Researcher: The target is an immunity protein 30 domain-containing protein from unclassified Oscillospiraceae, or possibly one domain of it, and the binder is a nanobody.

Target sequence: MSLLWMEHEPEFLHLVDTAFDHCQKEQTSYFDALPKHVQRIIYRDTRYNIDFLYTAYVLNDDKIMKDYASWLLRLMKSVLKDNLPEKTEDYVFRHFEHIRQAISEVIPAEKQAALFALIDCAQAGIREGDAVFPYRKRSVFAL

Starting nanobody: DVQLQASGGGSVQAGGSLRLSCVASQNDIFKYTAGWYRQVPGSQRERVALIIGDRTLYAGSVEGRFTISRDNAKNSIYLQMNNLKPEDSAVYYCRATRGVFYWGQGTQVTVSS

Predicted structure:
Amino acid sequence: MSLLWMEHEPEFLHLVDTAFDHCQKEQTSYFDALPKHVQRIIYRDTRYNIDFLYTAYVLNDDKIMKDYASWLLRLMKSVLKDNLPEKTEDYVFRHFEHIRQAISEVIPAEKQAALFALIDCAQAGIREGDAVFPYRKRSVFAL
Amino acid sequence: DVQLQASGGGSVQAGGSLRLSCVASQNDIFKYTAGWYRQVPGSQRERVALIIGDRTLYAGSVEGRFTISRDNAKNSIYLQMNNLKPEDSAVYYCRATRGVFYWGQGTQVTVSS
Repeated sequence: MSLLWMEHEPEFLHLVDTAFDHCQKEQTSYFDALPKHVQRIIYRDTRYNIDFLYTAYVLNDDKIMKDYASWLLRLMKSVLKDNLPEKTEDYVFRHFEHIRQAISEVIPAEKQAALFALIDCAQAGIREGDAVFPYRKRSVFAL
Repeated sequence: DVQLQASGGGSVQAGGSLRLSCVASQNDIFKYTAGWYRQVPGSQRERVALIIGDRTLYAGSVEGRFTISRDNAKNSIYLQMNNLKPEDSAVYYCRATRGVFYWGQGTQVTVSS
């Protein structure tokens, strides 16, 4: 599936919305105080996280997920650092917990274990810090 | 920007019915996903009913009593609430999604014993 096609699939949108709802509920007062354009960035990044998760799942390649999560942490440190009530590492880690919770609610049980393992890979990348990765300077999805 | 206007709340005796309406200021806002949530002061808002493409989902506490529907021609979604109970009392919010969540202002539903 292409990224553009996935954006309109009802099942994909439901998973994204469920994860974003969990994110918003956890710290409602903080989240609602964010400027709308920051809220849009968080929603967009939720979509990207789930799209990369699906890509790693289809390709059976957990390194894609780990490398993406490390890159995302660096991006979030530059974009959201002053707008978070906590360390960016902890925020990004919990963002993947919101996705895990959404998977448990939306995705058929037989697919959940493989997706949870990929989230574990992403979270390991976040906790291990930003390792030097040769392809970080080149997008893995550059066309 | 996108505005959602919720209406149809009010006071009703237990066992009664209400129909909530939510109209959007822009076309196609309810095209893919939309929903109704409710919140009691001091609690997190909870999901009540969703439309997801051509499917619907309900919270277990309202299943069989509430019906969500959509009218794309009127840019509206509805929540038909039957057999209302005091625990259904809350502010009800409609929600749409287009790159971010858009919320209506809420409409109060009060169910008395």

Where does the nanobody sit?

Modeller: On a mostly helical surface, with target Pro10 and His14, acidic Asp17 and Asp21, aromatic Phe20 and Tyr43, and basic Lys36 and Arg40. Numbering is sequential along each chain, not by an antibody scheme. All structures and changes in binding here are computed, not measured.

Researcher: What about binder Leu57 to Tyr with Arg98 to Asp? Leu57, in CDR2, rests on target His14, while Arg98, in CDR3, has no steady partner.

Modeller: The modelled interface improves, and this variant becomes the parent. Tyr57 stays against His14, and Asp98 has no steady partner either. Binder Leu50 gains contact with target Asp17, though binder Asp1 and Arg45 lose salt bridges. A ring may suit His14, and an acid the nearby basic patch, but neither mutation is isolated.

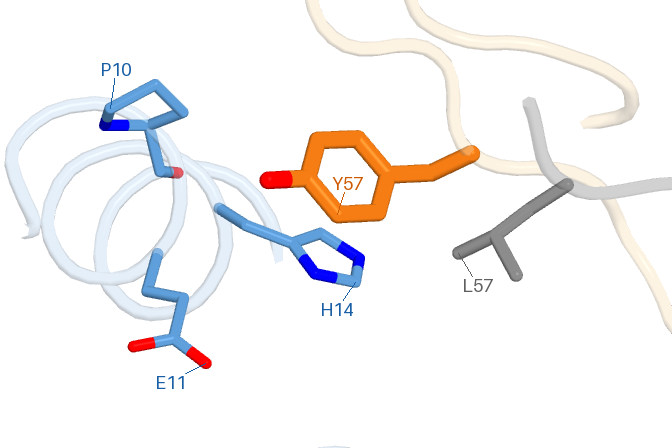
Leu57 to Tyr near target Pro10, Glu11 and His14, with the old side chain gray, the new orange and target residues blue. Each close-up shows one of several predicted models, with close polar atoms joined by dashes; some don't hold up in repeat predictions, and the text doesn't count them.

Researcher: And Phe30 to Ser in CDR1, where the ring makes no lasting target contact?

Modeller: It is predicted to be helpful and is carried forward. Ser30 also stays clear, but binder Asp1 and Asp98 form salt bridges with target Lys36 and Arg40 respectively, and binder Tyr37 hydrogen-bonds to target Asp21. The effect is presumably indirect.

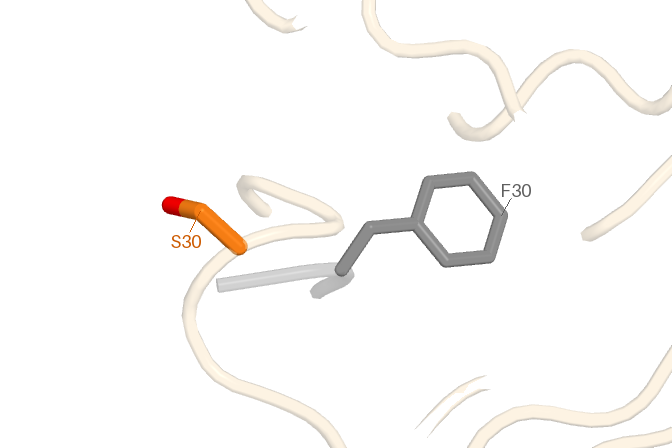
Phe30 to Ser, with no target residue near enough to draw.

Researcher: How about Gly53 to Asp with Phe101 to Met? The CDR2 glycine has no regular partner, and the CDR3 phenylalanine lies against target Phe20 and Gln24.

Modeller: Together they improve the modelled interface, giving a new parent. Asp53 grazes target His8 and Pro10, and Met101 keeps the ring's partners. Flexible methionine might fit there more comfortably, but the contacts don't show which mutation matters.

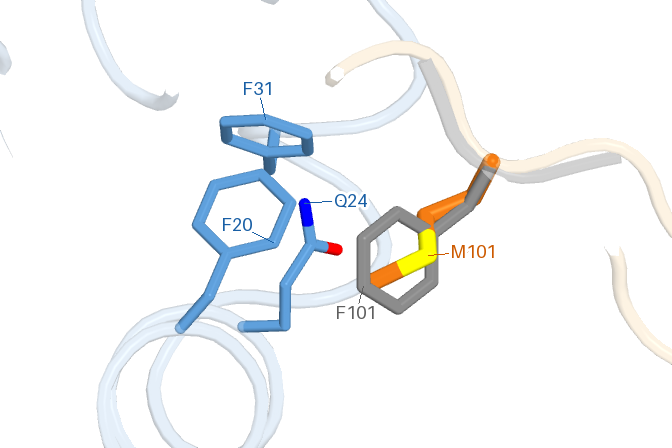
Phe101 to Met beside target Phe20, Gln24 and Phe31.

Researcher: What of Asp98 to Ile with Gly99 to Ala? Asp98 pairs with target Arg40, and Gly99 skims target Phe20, Phe31, Gln39, Arg40 and Tyr43.

Modeller: The modelled interface deteriorates sharply, so the parent stays. The variant cannot be placed reliably. Isoleucine cannot form the salt bridge, and alanine may crowd a space suited to glycine.

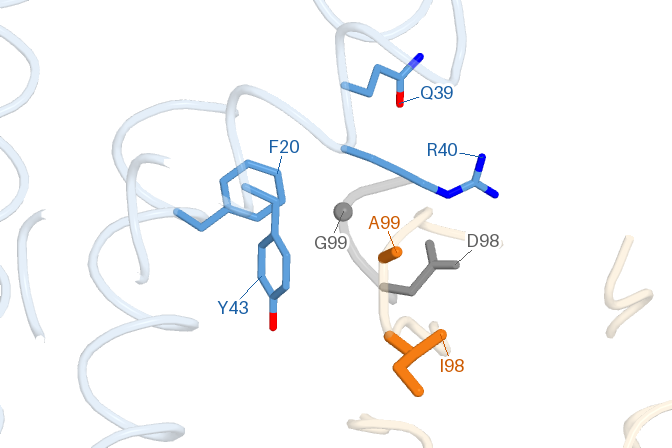
Gly99 to Ala and Asp98 to Ile, laid onto the parent's pose, near target Phe20, Gln39, Arg40 and Tyr43.

Researcher: And Arg55 to Ile in CDR2? In the parent, that arginine leans on target Pro10.

Modeller: It is predicted to be harmless, but brings no gain and isn't kept. Ile55 also meets Pro10, suggesting that this contact needs nonpolar surface more than charge.

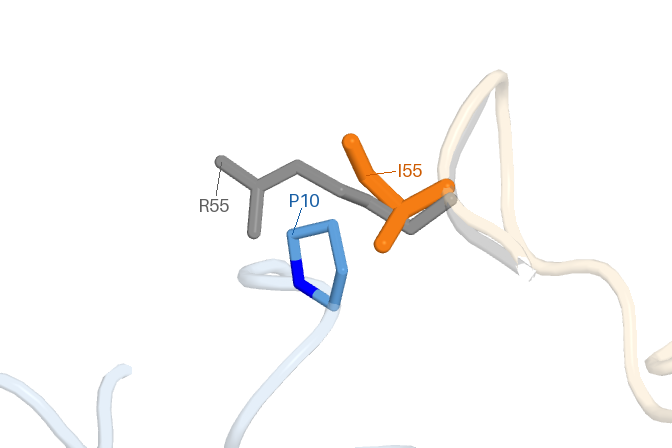
Arg55 to Ile beside target Pro10.

Researcher: What about Arg95 to Tyr with Asp98 to Glu? These CDR3 residues form salt bridges with target Asp17 and Arg40 respectively.

Modeller: The pair is predicted to be very harmful and is dropped. No dependable pose emerges. Tyrosine removes the charge facing Asp17, and glutamate's extra length may misplace the acid, so either could be responsible.

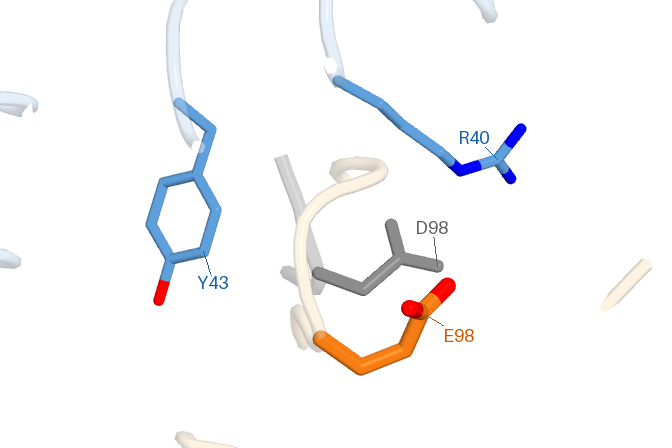
Asp98 to Glu, laid onto the parent's pose, near target Arg40 and Tyr43.

Researcher: Take Tyr57 to Ala with Asp98 to Arg, changing the binder residues against target His14 and Arg40. What follows?

Modeller: A large deterioration in the modelled interface, leaving the parent in place. Ala57 still touches His14, but Arg98 finds no steady partner, and binder Asp1 loses its salt bridges to target Lys36 and Arg40. Repulsion from that basic patch is plausible, though the lost ring may contribute.

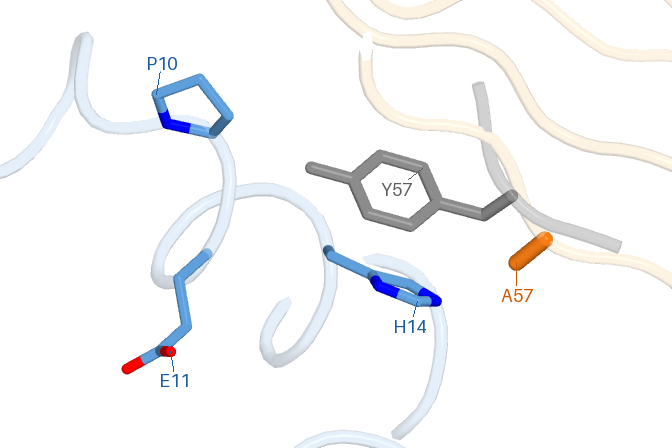
Tyr57 to Ala near target Pro10, Glu11 and His14.

Researcher: And Asp53 to Asn with Tyr102 to Lys? Asp53 brushes target His8 and Pro10, while Tyr102, in CDR3, hydrogen-bonds to target Arg40.

Modeller: This variant is predicted to be strongly harmful and is set aside. Asn53 grazes Pro10, Lys102 brings positive charge close to target Lys36, and binder Asp98 loses its salt bridge. The like charges seem the likelier cause, although the mutations come together.

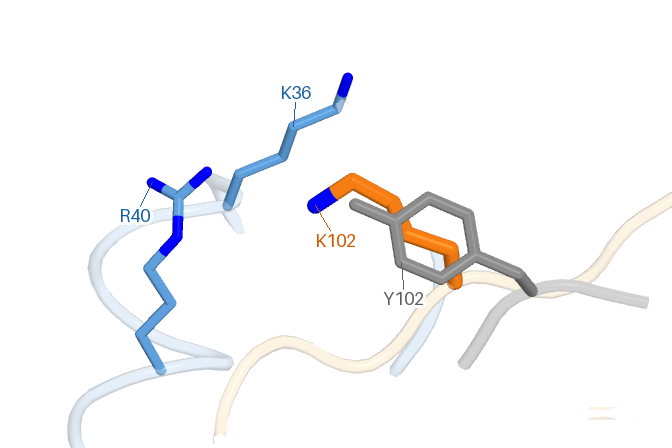
Tyr102 to Lys near target Lys36 and Arg40.

Researcher: How about Leu50 to Ile with Tyr57 to Leu, in CDR2? Both old residues contact target His14, and Leu50 also meets target Asp17.

Modeller: The modelled interface deteriorates greatly, and neither is kept. Leu57 still reaches His14, but Ile50 retains only Asp17. Binder Tyr37 and Gln44 lose hydrogen bonds to target Asp21 and the backbone of target Lys25. Isoleucine's earlier branching, the missing ring, or both may disturb the fit around His14.

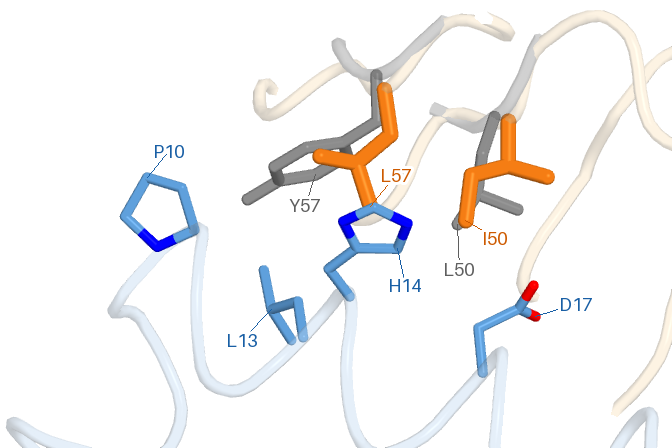
Tyr57 to Leu and Leu50 to Ile, with the parent laid onto the new pose, near target Pro10, Leu13, His14 and Asp17.

Researcher: What does Gly99 to Ser do alone, where glycine lightly meets the target around Phe20 and Tyr43?

Modeller: It is predicted to be harmful, so glycine stays. Ser99 grazes only Tyr43. Binder Arg45 gains a salt bridge to target Asp32, but binder Asp1 and Tyr37 lose their links to target Arg40 and Asp21. Even a small side chain here probably changes how the loop settles.

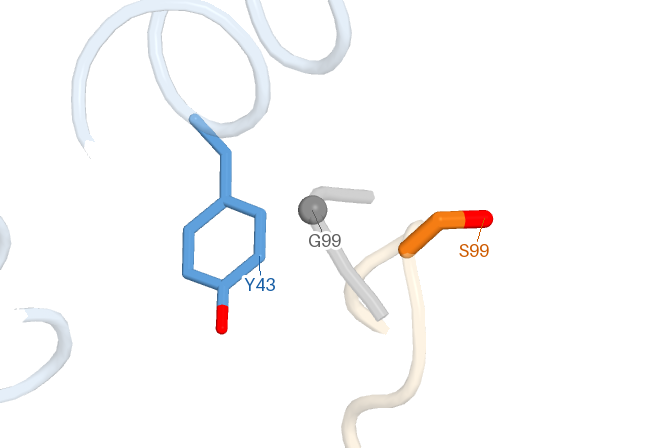
Gly99 to Ser near target Tyr43, with the parent laid onto the new pose.

Researcher: And Tyr57 to Phe, taking the hydroxyl off the ring against target His14?

Modeller: The modelled interface holds about level, and the parent is retained. Phe57 contacts target Pro10 as well as His14, so the hydroxyl appears dispensable.

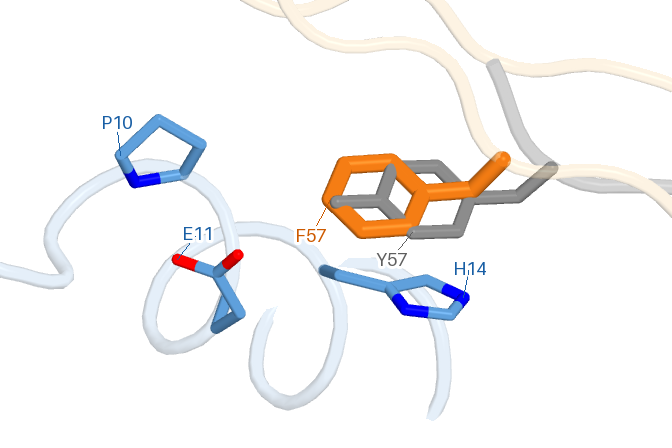
Tyr57 to Phe near target Pro10, Glu11 and His14.

Researcher: What about Met101 to Pro? The methionine sits against target Phe20 and Gln24.

Modeller: Proline is predicted to be very harmful and isn't adopted. It contacts target Tyr43 instead, and binder Tyr37 parts from target Asp21. Its short, rigid ring probably reshapes the loop while giving up methionine's reach.

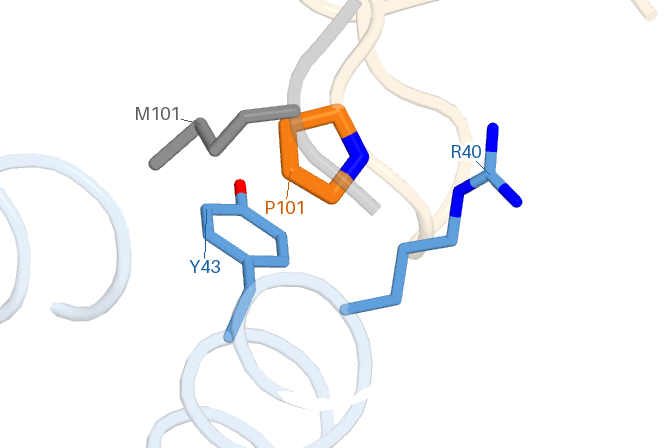
Met101 to Pro near target Arg40 and Tyr43, with the parent laid onto the new pose.

Researcher: And Leu50 to Tyr with Gly99 to Met? Leu50 lies on target His14 and Asp17, and Gly99 skims the patch around target Phe20.

Modeller: Here the modelled interface deteriorates severely, so the parent stands. There is no trustworthy pose to read contacts from. Both mutations add bulk where room may be scarce, consistent with the serine variant at 99.

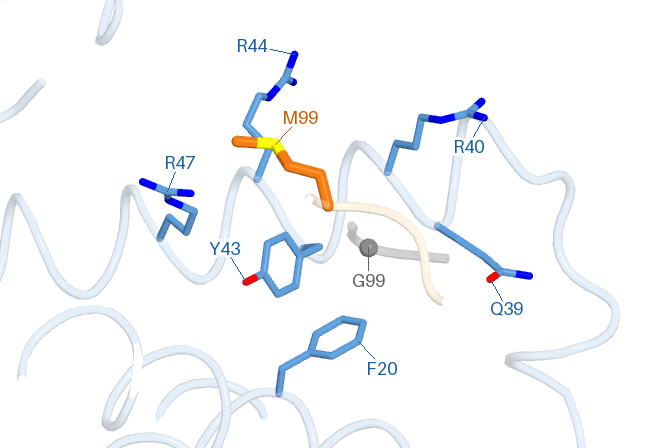
Gly99 to Met among target Phe20, Gln39, Arg40, Tyr43, Arg44 and Arg47.

Researcher: How does Met101 to Ser fare, again opposite target Phe20 and Gln24?

Modeller: It is predicted to be harmful, though less so than proline, and methionine stays. Ser101 only brushes Gln24 and loses Phe20, which suggests this position needs a sizeable hydrophobic side chain.

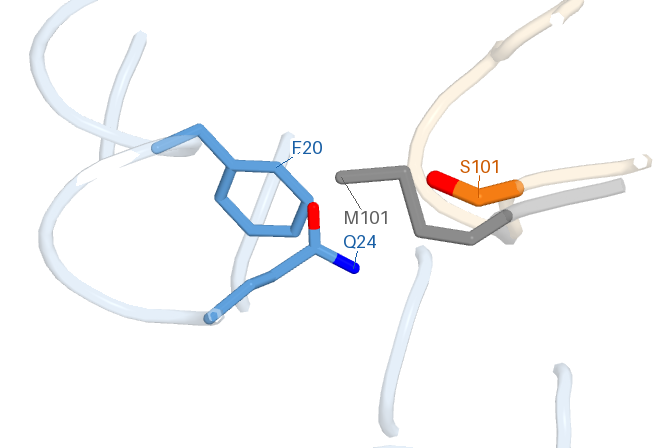
Met101 to Ser beside target Phe20 and Gln24.

Researcher: What of Asp53 to Trp with Val100 to Thr? Asp53 just reaches target His8 and Pro10, and Val100, in CDR3, nestles against target Lys36, Gln39 and Arg40.

Modeller: The modelled interface deteriorates steeply, and the variant is discarded. The pose shifts: Trp53 lies against target Glu7, His8 and Pro10, Thr100 merely grazes Arg40, and binder Asp1 loses its salt bridges. Tryptophan may displace the binder, or polar threonine may suit valine's site poorly.

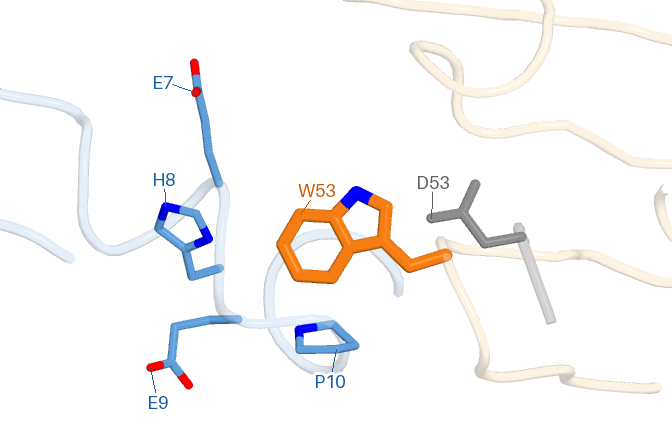
Asp53 to Trp near target Glu7, His8, Glu9 and Pro10.

Researcher: And Asp53 to Glu alone, at that same light contact with target His8 and Pro10?

Modeller: It is predicted to be harmless, without displacing the parent. Glu53 only skims Pro10, so the acid's length seems to matter little at this edge.

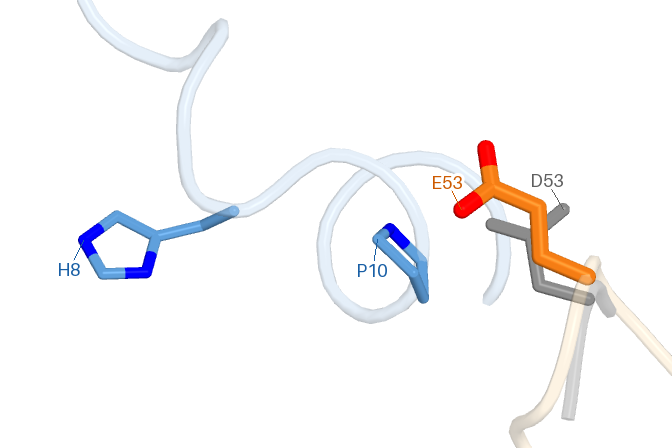
Asp53 to Glu near target His8 and Pro10.

Researcher: Which design comes out best overall?

Modeller: The one carrying Phe30 to Ser, Gly53 to Asp, Leu57 to Tyr, Arg98 to Asp and Phe101 to Met. Its modelled interface improves greatly on the start and is predicted with moderate confidence.

Its sequence: DVQLQASGGGSVQAGGSLRLSCVASQNDISKYTAGWYRQVPGSQRERVALIIDDRTYYAGSVEGRFTISRDNAKNSIYLQMNNLKPEDSAVYYCRATDGVMYWGQGTQVTVSS

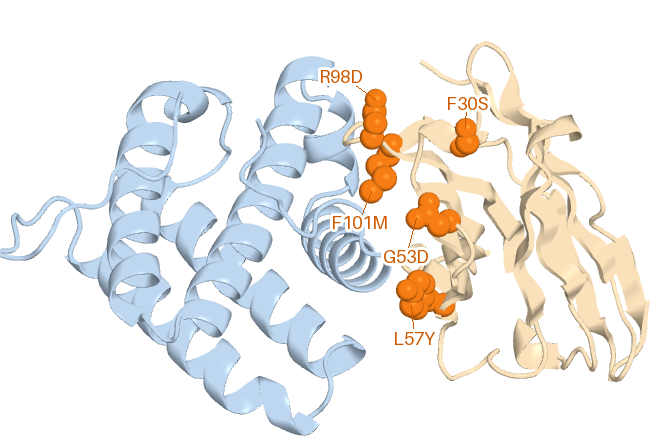
The final complex, with the target pale blue, the binder pale orange and side chains that differ from the start as orange spheres.

Researcher: So what does this target want from a binder?

Modeller: The predictions favor complementary charges. Target Asp17 pairs with binder Arg47 and Arg95, and target Asp21 hydrogen-bonds to binder Tyr37, a link many poorer variants lose. The target's Lys36 and Arg40 patch takes binder acids at 1 and 98, with Val100 and Tyr102 alongside.

They also favor a sizeable hydrophobic residue at binder 101 against target Phe20, and glycine at binder 99. Around target His14, they favor binder Leu50 and Ile52, and probably an aromatic ring at 57. Binder 53 accepts either acid, and 55 accepts isoleucine.

They disfavor side chains at 99 and proline or serine at 101. On the less certain evidence of paired mutations, they also argue against positive charge at 98 or 102, and against giving up Arg95.